The target was phosphoribosylglycinamide formyltransferase from Pseudomonadota.

Target sequence: MRVVCLISGGGSNLQALLDWQSKGLLGDAKIVGVISNNAGVYGLERAKNANISTSVLSHHDYPDRLQFDRKLIELIDYYRPDLVVLAGFMRVLTSEFVSYYANRLINVHPSLLPKHKGLHTHRRAIEAGDTTSGATVHWVTEELDSGNIIRQVEVPIQTDDSEDSLQRRVLEAEHTLYPSVIRDLSLGLISC

Starting nanobody, numbered sequentially along the chain: EVQLVESGGRLVRTGGSLRLSCAASGLTEGLIADSWFRQAPGKEREVVADIIVEDGRTWHADFVKGRFTISRDNAKNTVYLQMNSLKPEDTAVYYCARTVFTGGKKHEHWGQGTQVTVSS

Structure prediction before any mutation:
Amino acid sequence: MRVVCLISGGGSNLQALLDWQSKGLLGDAKIVGVISNNAGVYGLERAKNANISTSVLSHHDYPDRLQFDRKLIELIDYYRPDLVVLAGFMRVLTSEFVSYYANRLINVHPSLLPKHKGLHTHRRAIEAGDTTSGATVHWVTEELDSGNIIRQVEVPIQTDDSEDSLQRRVLEAEHTLYPSVIRDLSLGLISC
Amino acid sequence: EVQLVESGGRLVRTGGSLRLSCAASGLTEGLIADSWFRQAPGKEREVVADIIVEDGRTWHADFVKGRFTISRDNAKNTVYLQMNSLKPEDTAVYYCARTVFTGGKKHEHWGQGTQVTVSS
């Protein structure tokens, strides 16, 4: 199963995938390319250190989201992926992009979806008085954080949590959840 | 230098309406989202609403859902909070915040705040 990862920044989830791949733990999945919309981000160095092909496609070079996404599709398809993985990709994808990769595009969101879609997820979970948070891997659709759920993990909210301490705990859970989903998708262990 | 300037905070009666504005100078590079926060006396600052700049998607806290609406004028680089059916518990300093993604990191920028007071 050929995987292309999209990043915008530091790439900690990408590093988790690369770590599992280097240990032979990604099943039949192989990361064949990493694409960033930003040059000079640490996620690109992570990919290079793992001998993964990298590309940069700057959104500043395109007049609008649609022209950017069309070029992004061309660049992704150069790698011939079976799966496209969003790993800290900060661009809002157009409906054309999402439809083109229908059933081949996944994301991880730092909440127990459908709870706390969108921004400030950890702050909102704490403010709501929630006792559990988590992370969700889902298929990407046109609606924000609304695609079919593939897998979730629960993460406790501790009494003294700050936004930052909860974020770190959830991110640690993501680093196991995301690779495990990609492995199991590659092995045909996940329906759809 | 980047500045976020809130305006429109004033005294209103319970059940009244108010519109807050936040004008930004700069901070268009890497702009992800605009937000409103509030801080009541003796309480922690809390998220009121968010808007994603690229596609206009919004989120509102449950304690304001159906009463407050975040919106944005992209041409004016200005974010708004329409506040309806105001209650005394909505009394707070309201802050706008801007999330940008530059240099591979998220950065959060804050305005100085505008006082909203709701009387019985």
């Amino acid at each position: 199963m050929r995987v292309v990862c999209l990043i915008s920044g530091g790439g900690s989830n990408l590093q988790a995938l690369l770590d599992w791949q280097s240990k032979g733990l990604l099943g039949d999945a192989k990361i064949v390319g990493v694409i960033s919309n930003n040059a000079g981000v640490y996620g690109l160095e992570r990919a290079k250190n793992a001998n993964i092909s990298t590309s940069v496609l700057s959104h500043h070079d395109y007049p609008d989201r649609l022209q950017f996404d069309r070029k992004l599709i061309e660049l992704i398809d150069y790698y011939r992926p079976d799966l496209v993985v969003l790993a800290g990709f900060m661009r809002v994808l157009t409906s054309e992009f999402v439809s083109y990769y229908a059933n081949r595009l996944i994301n991880v969101h730092p909440s127990l979806l459908p709870k706390h879609k969108g921004l400030h997820t950890h702050r909102r979970a704490i403010e709501a008085g929630d006792t559990t948070s988590g992370a969700t891997v889902h298929w990407v659709t046109e609606e924000l954080d609304s695609g079919n759920i593939i897998r979730q993990v629960e993460v406790p909210i501790q009494t003294d949590d700050s936004e930052d301490s909860l974020q770190r705990r959830v991110l640690e859970a993501e680093h196991t959840l995301y690779p495990s989903v990609i492995r199991d998708l590659s092995l045909g262990l996940i329906s759809c | 230098e980047v500045q976020l300037v809130e305006s429109g905070g004033r005294l209103v009666r319970t059940g009244g309406s108010l519109r807050l504005s936040c004008a930004a100078s700069g901070l268009t590079e890497g702009l992800i989202a605009d937000s409103w926060f509030r801080q009541a006396p003796g309480k922690e600052r809390e998220v009121v609403a968010d808007i994603i700049v690229e596609d206009g998607r919004t989120w509102h806290a449950d304690f304001v859902k159906g009463r407050f609406t975040i919106s944005r004028d992209n041409a004016k680089n200005t974010v708004y909070l329409q506040m309806n059916s105001l209650k005394p518990e909505d009394t707070a300093v309201y802050y706008c915040a801007r999330t940008v993604f530059t240099g591979g990191k998220k950065h959060e920028h804050w305005g100085q705040g505008t006082q909203v007071t709701v009387s019985s």

Every structure and outcome here was computed, and none was measured.

## Mutant 1

Aspartate in place of the nanobody's Phe101, with leucine in place of Lys106, was predicted to destabilize the complex severely. Both original CDR3 residues had rested on target Met90, and the phenylalanine also covered target Ser8 and Gly9. No reliable pose remained, perhaps because a small carboxylate could not replace that aromatic packing.

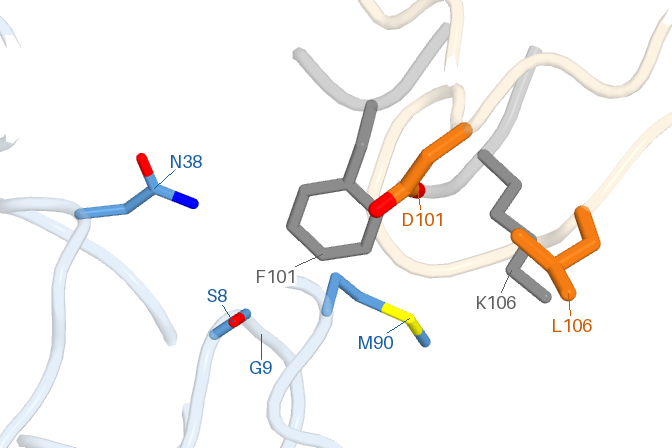
The swaps at 101 and 106 near target Ser8, Gly9 and Met90, with old side chains gray, new ones orange and target residues blue. Only one of the repeated predictions is pictured each time, with dashes for its possible hydrogen bonds; a bond that most other predictions lack is treated as absent in the text.

## Mutant 2

Arginine in place of Glu29 and tyrosine in place of Asp50 were together predicted to stabilize the complex. In CDR1, Arg29 packed against and hydrogen-bonded to target His60, which the glutamate had only grazed. In CDR2, Tyr50 gave up the aspartate's hydrogen bond to target His120, but lay across target Gly118, Leu119 and His120 and bonded to the leucine's backbone. Either swap could have helped, and both entered the parent sequence.

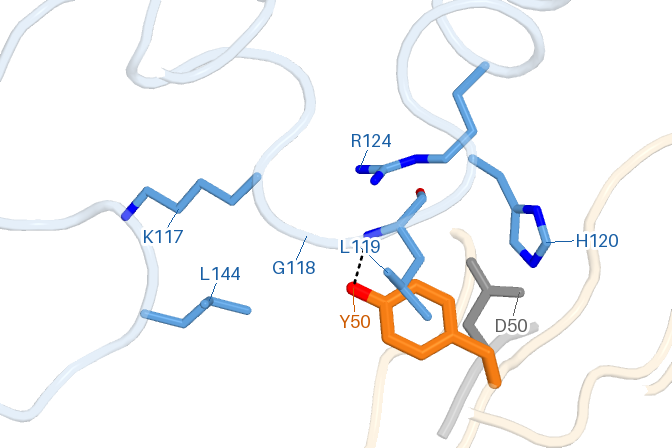
Tyrosine in place of Asp50, beside target Gly118, Leu119 and His120.

## Mutant 3

With isoleucine in place of Glu54 and tryptophan in place of Arg57, the predicted complex was greatly destabilized. Glu54 had formed a salt bridge with target Arg91 and a hydrogen bond to the backbone of target Val92, while Arg57 leaned on target Leu144. Isoleucine could make neither polar interaction, a plausible reason the pose became uncertain.

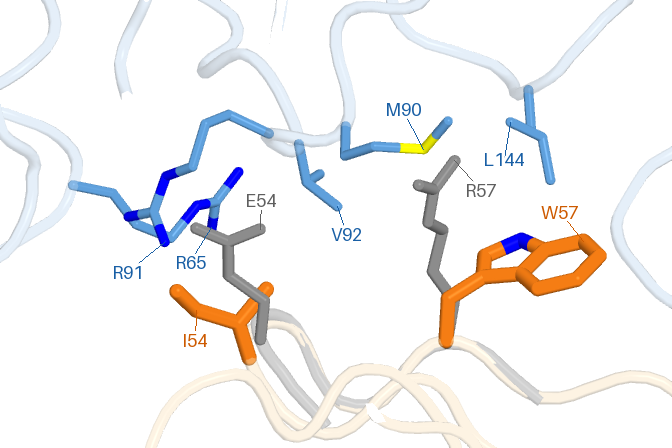
The swaps at 54 and 57, overlaid on the parent pose near target Arg91, Val92 and Leu144.

## Mutant 4

Histidine in place of Glu54, plus methionine in place of Glu108, was predicted to destabilize the complex sharply. These glutamates had paired with target Arg91 and Arg123, respectively. Removing the acidic partners of those arginines may have cost the nanobody its defined placement.

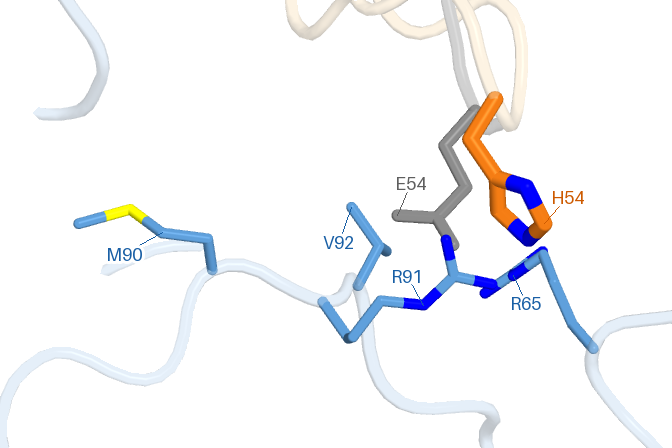
Histidine in place of Glu54, overlaid on the parent pose near target Arg65, Arg91 and Val92.

## Mutant 5

Tryptophan in place of Arg57 and valine in place of Phe101 brought a large predicted destabilization, with no dependable pose. Valine was perhaps too short to span target Ser8, Gly9 and Met90, or tryptophan too bulky beside target Leu144.

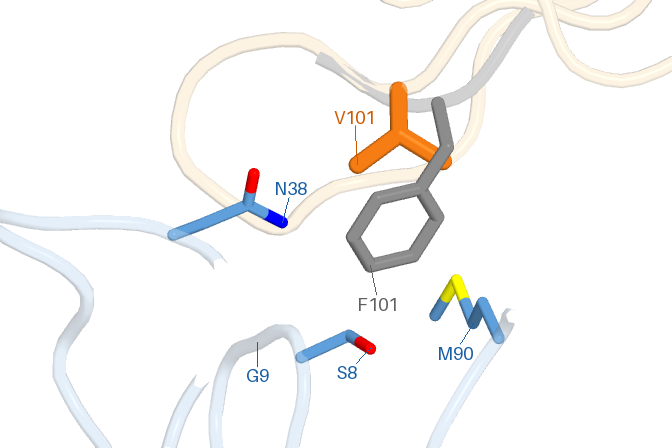
Valine in place of Phe101, near target Ser8, Gly9 and Met90.

## Mutant 6

Glutamate in place of Thr99, alongside alanine in place of Gly104, was predicted to destabilize the complex heavily. Thr99 had only brushed target His120, and Gly104 the target's Gly9 and Gly10. Such light contacts did not explain the unresolved pose, though CDR3 may have tolerated the added charge poorly.

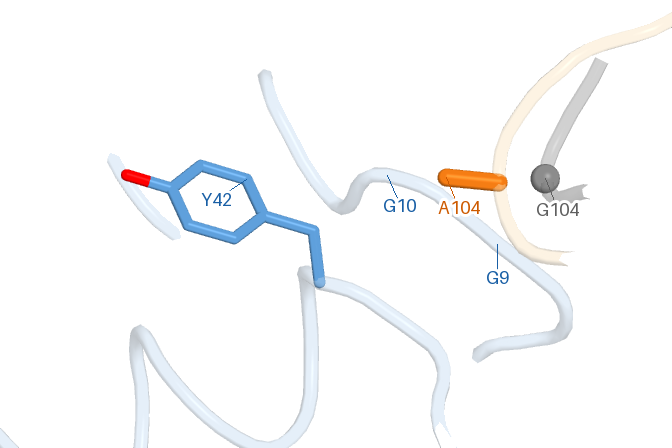
Alanine in place of Gly104, near target Gly9, Gly10 and Tyr42.

## Mutant 7

Putting leucine in place of Tyr50 and tryptophan in place of Asp55 greatly destabilized the modelled complex, leaving its geometry uncertain. Leucine lacked a hydroxyl to bond with the backbone of target Leu119, and tryptophan may have crowded target Val92, where the small aspartate had sat.

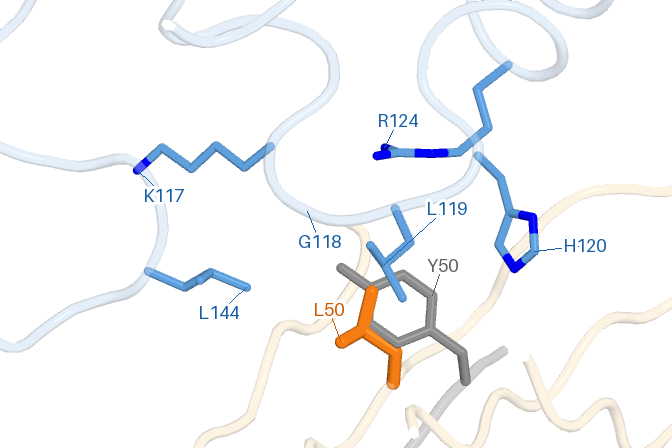
Leucine in place of Tyr50, near target Gly118, Leu119 and His120.

## Mutant 8

Aspartate in place of Tyr50, with leucine in place of Val53, was predicted to be strongly destabilizing. The reversion removed the ring from target Leu119 and His120, whereas Val53 had made no lasting target contact. Since the starting nanobody had docked with Asp50, the missing ring seemed an incomplete explanation for losing the pose.

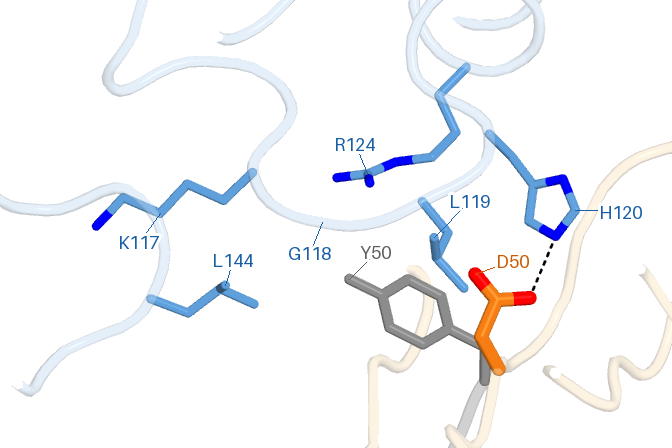
Aspartate in place of Tyr50, near target Gly118, Leu119 and His120.

## Mutant 9

Aspartate in place of both Arg29 and Ser35 was predicted to stabilize the complex. Asp29 kept the hydrogen bond and packing with target His60, suggesting that positive charge was unnecessary there. Asp35 retained serine's hydrogen bond to target His120 and added packing against it, although the nanobody's Arg57 slipped off target Leu144. Both swaps were carried into the parent sequence.

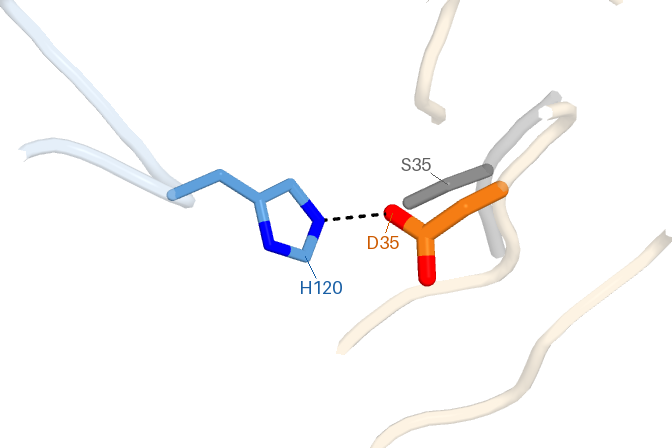
Aspartate in place of Ser35, beside target His120.

## Mutant 10

For arginine in place of Tyr50 and isoleucine in place of Gly104, the prediction was a severe destabilization without a trustworthy pose. Arginine would have brought positive charge near target Lys117 and Arg124, and isoleucine would have added bulk beside target Gly9 and Gly10. Either could have been responsible.

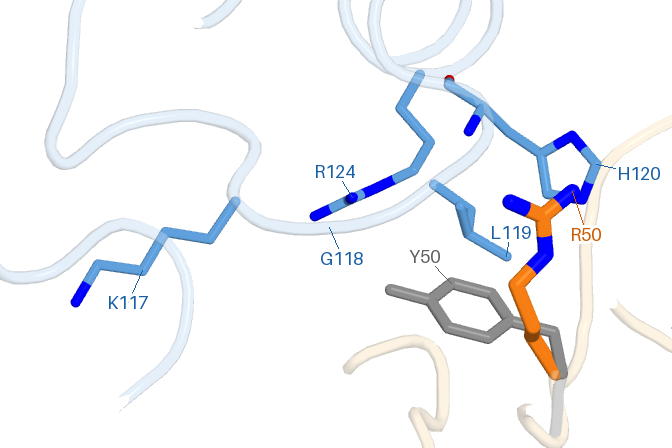
Arginine in place of Tyr50, overlaid on the parent pose near target Lys117, Leu119 and Arg124.

## Mutant 11

Leucine in place of Ile32 and proline in place of Ala33 were predicted to destabilize the complex greatly. The original residues had merely skimmed target Met90 and Leu119, so contacts said little about why docking became unreliable. Proline may have distorted the CDR1 backbone.

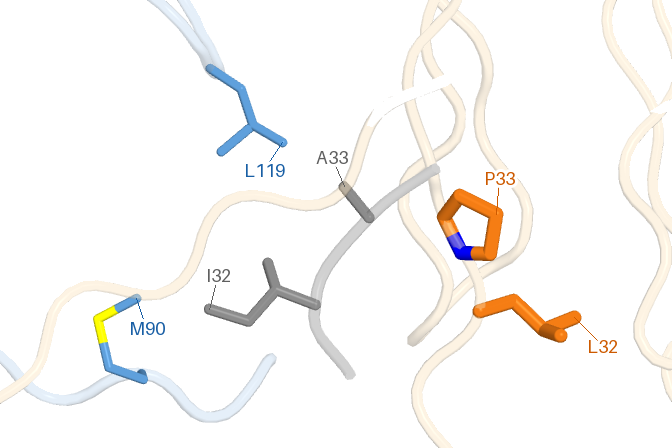
The swaps at 32 and 33, overlaid on the parent pose near target Met90 and Leu119.

## Mutant 12

Glutamate in place of Trp59, with asparagine in place of Thr99, strongly destabilized the predicted complex. Trp59 had lain against target Arg124, but Glu59 found no steady partner despite its complementary charge. Asn99 grazed target His120 as threonine had, making the lost aromatic surface the likelier cause, though neither swap was tested alone.

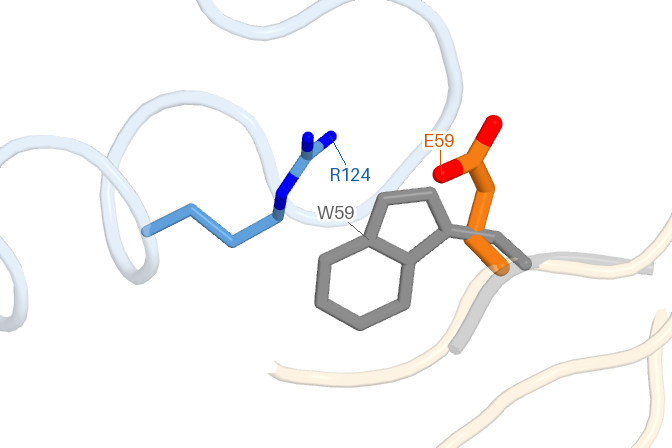
Glutamate in place of Trp59, near target Arg124.

## Mutant 13

Asparagine in place of Asp35, combined with histidine in place of Gly104, was predicted to stabilize the complex. The neutral Asn35 preserved the hydrogen bond to target His120, while His104 made no persistent target contact. Elsewhere in the nanobody, Arg57 returned to target Leu144, Lys105 gained a salt bridge to target Asp164, and Glu108 lost its bridge to target Arg123. The benefit may therefore have been indirect, and both swaps joined the parent sequence.

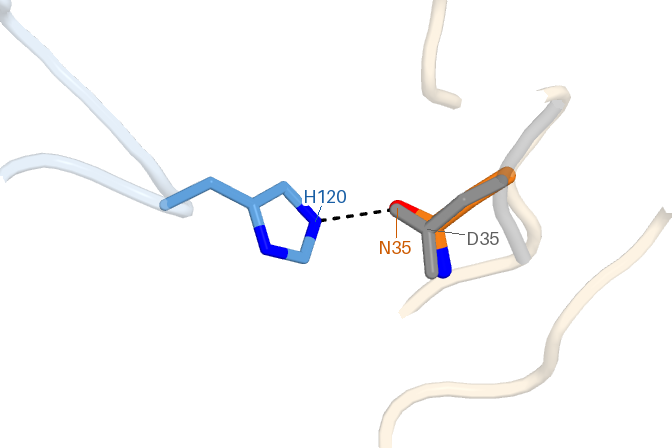
Asparagine in place of Asp35, beside target His120.

## Mutant 14

With aspartate in place of Tyr50 and isoleucine in place of Thr102, a large destabilization was predicted, and no convincing pose emerged. Thr102 had scarcely reached target Asn38, so suspicion fell more on losing the tyrosine's hold on target Leu119 and His120.

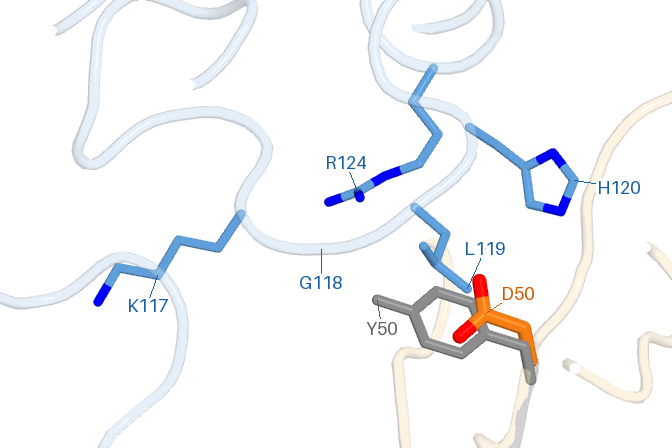
Aspartate in place of Tyr50, near target Leu119 and His120.

## Mutant 15

Glutamine in place of Tyr50 and tyrosine in place of Lys105 were predicted to destabilize the complex drastically. One swap removed the ring lying on target Leu119 and His120, and the other the charge paired with target Asp164. Either loss might have left the pose undetermined.

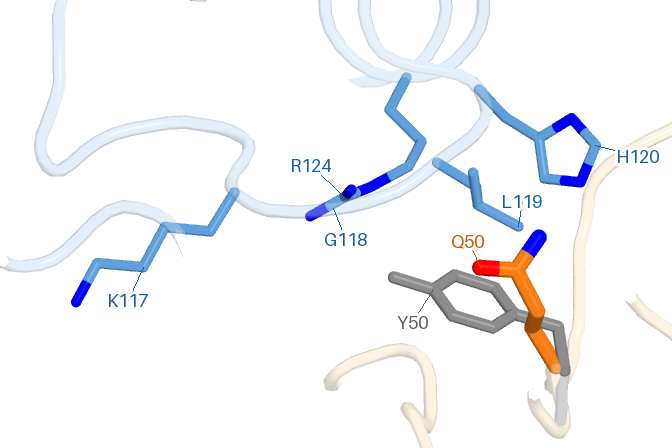
Glutamine in place of Tyr50, overlaid on the parent pose near target Leu119 and His120.

## Mutant 16

Serine in place of Asn35, with aspartate in place of Tyr50, severely destabilized the computed complex and left no clear pose. Losing the tyrosine's packing probably contributed. Yet both restored residues had hydrogen-bonded to target His120 in earlier designs, so their effect apparently depended on the surrounding sequence.

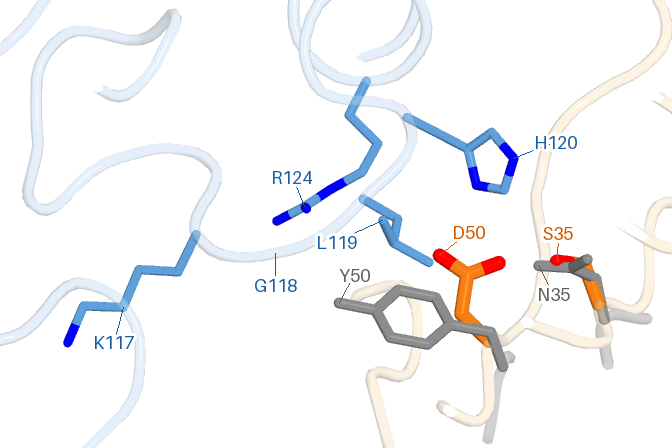
The swaps at 35 and 50, near target Leu119 and His120.

## What the predictions favored

The best design was mutant 13, carrying Asp29, Asn35, Tyr50 and His104. Its confidently modelled complex was predicted to be far more stable than the starting one.

Final sequence: EVQLVESGGRLVRTGGSLRLSCAASGLTDGLIADNWFRQAPGKEREVVAYIIVEDGRTWHADFVKGRFTISRDNAKNTVYLQMNSLKPEDTAVYYCARTVFTGHKKHEHWGQGTQVTVSS

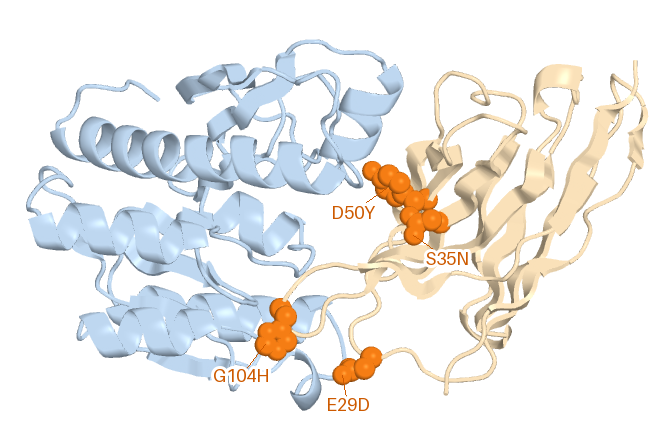
The whole final complex, with the target pale blue, the nanobody pale orange and side chains differing from the start as orange spheres.

The predictions favored a binder that held the target's Leu119 and His120 loop with tyrosine at 50, a compact hydrogen-bonding residue at 35 and hydrophobic Ile52. Around this center, the binder's aromatic Phe37 and Trp59 met target Arg123 and Arg124, and its Val47 backbone bonded to target Glu127. Binder Phe101 covered target Ser8, Gly9 and Met90, while binder Asp55, Arg57 and Lys106 rested on target Val92, Leu144 and Met90, respectively. The favored charges were an acid at 54 facing target Arg91 and a base at 105 facing target Asp164.

The predictions disfavored mutants that removed the rings at 50, 59 or 101, gave up the charges at 54 or 105, or put proline at 33. Because every swap came with a partner, each of these preferences remained an inference.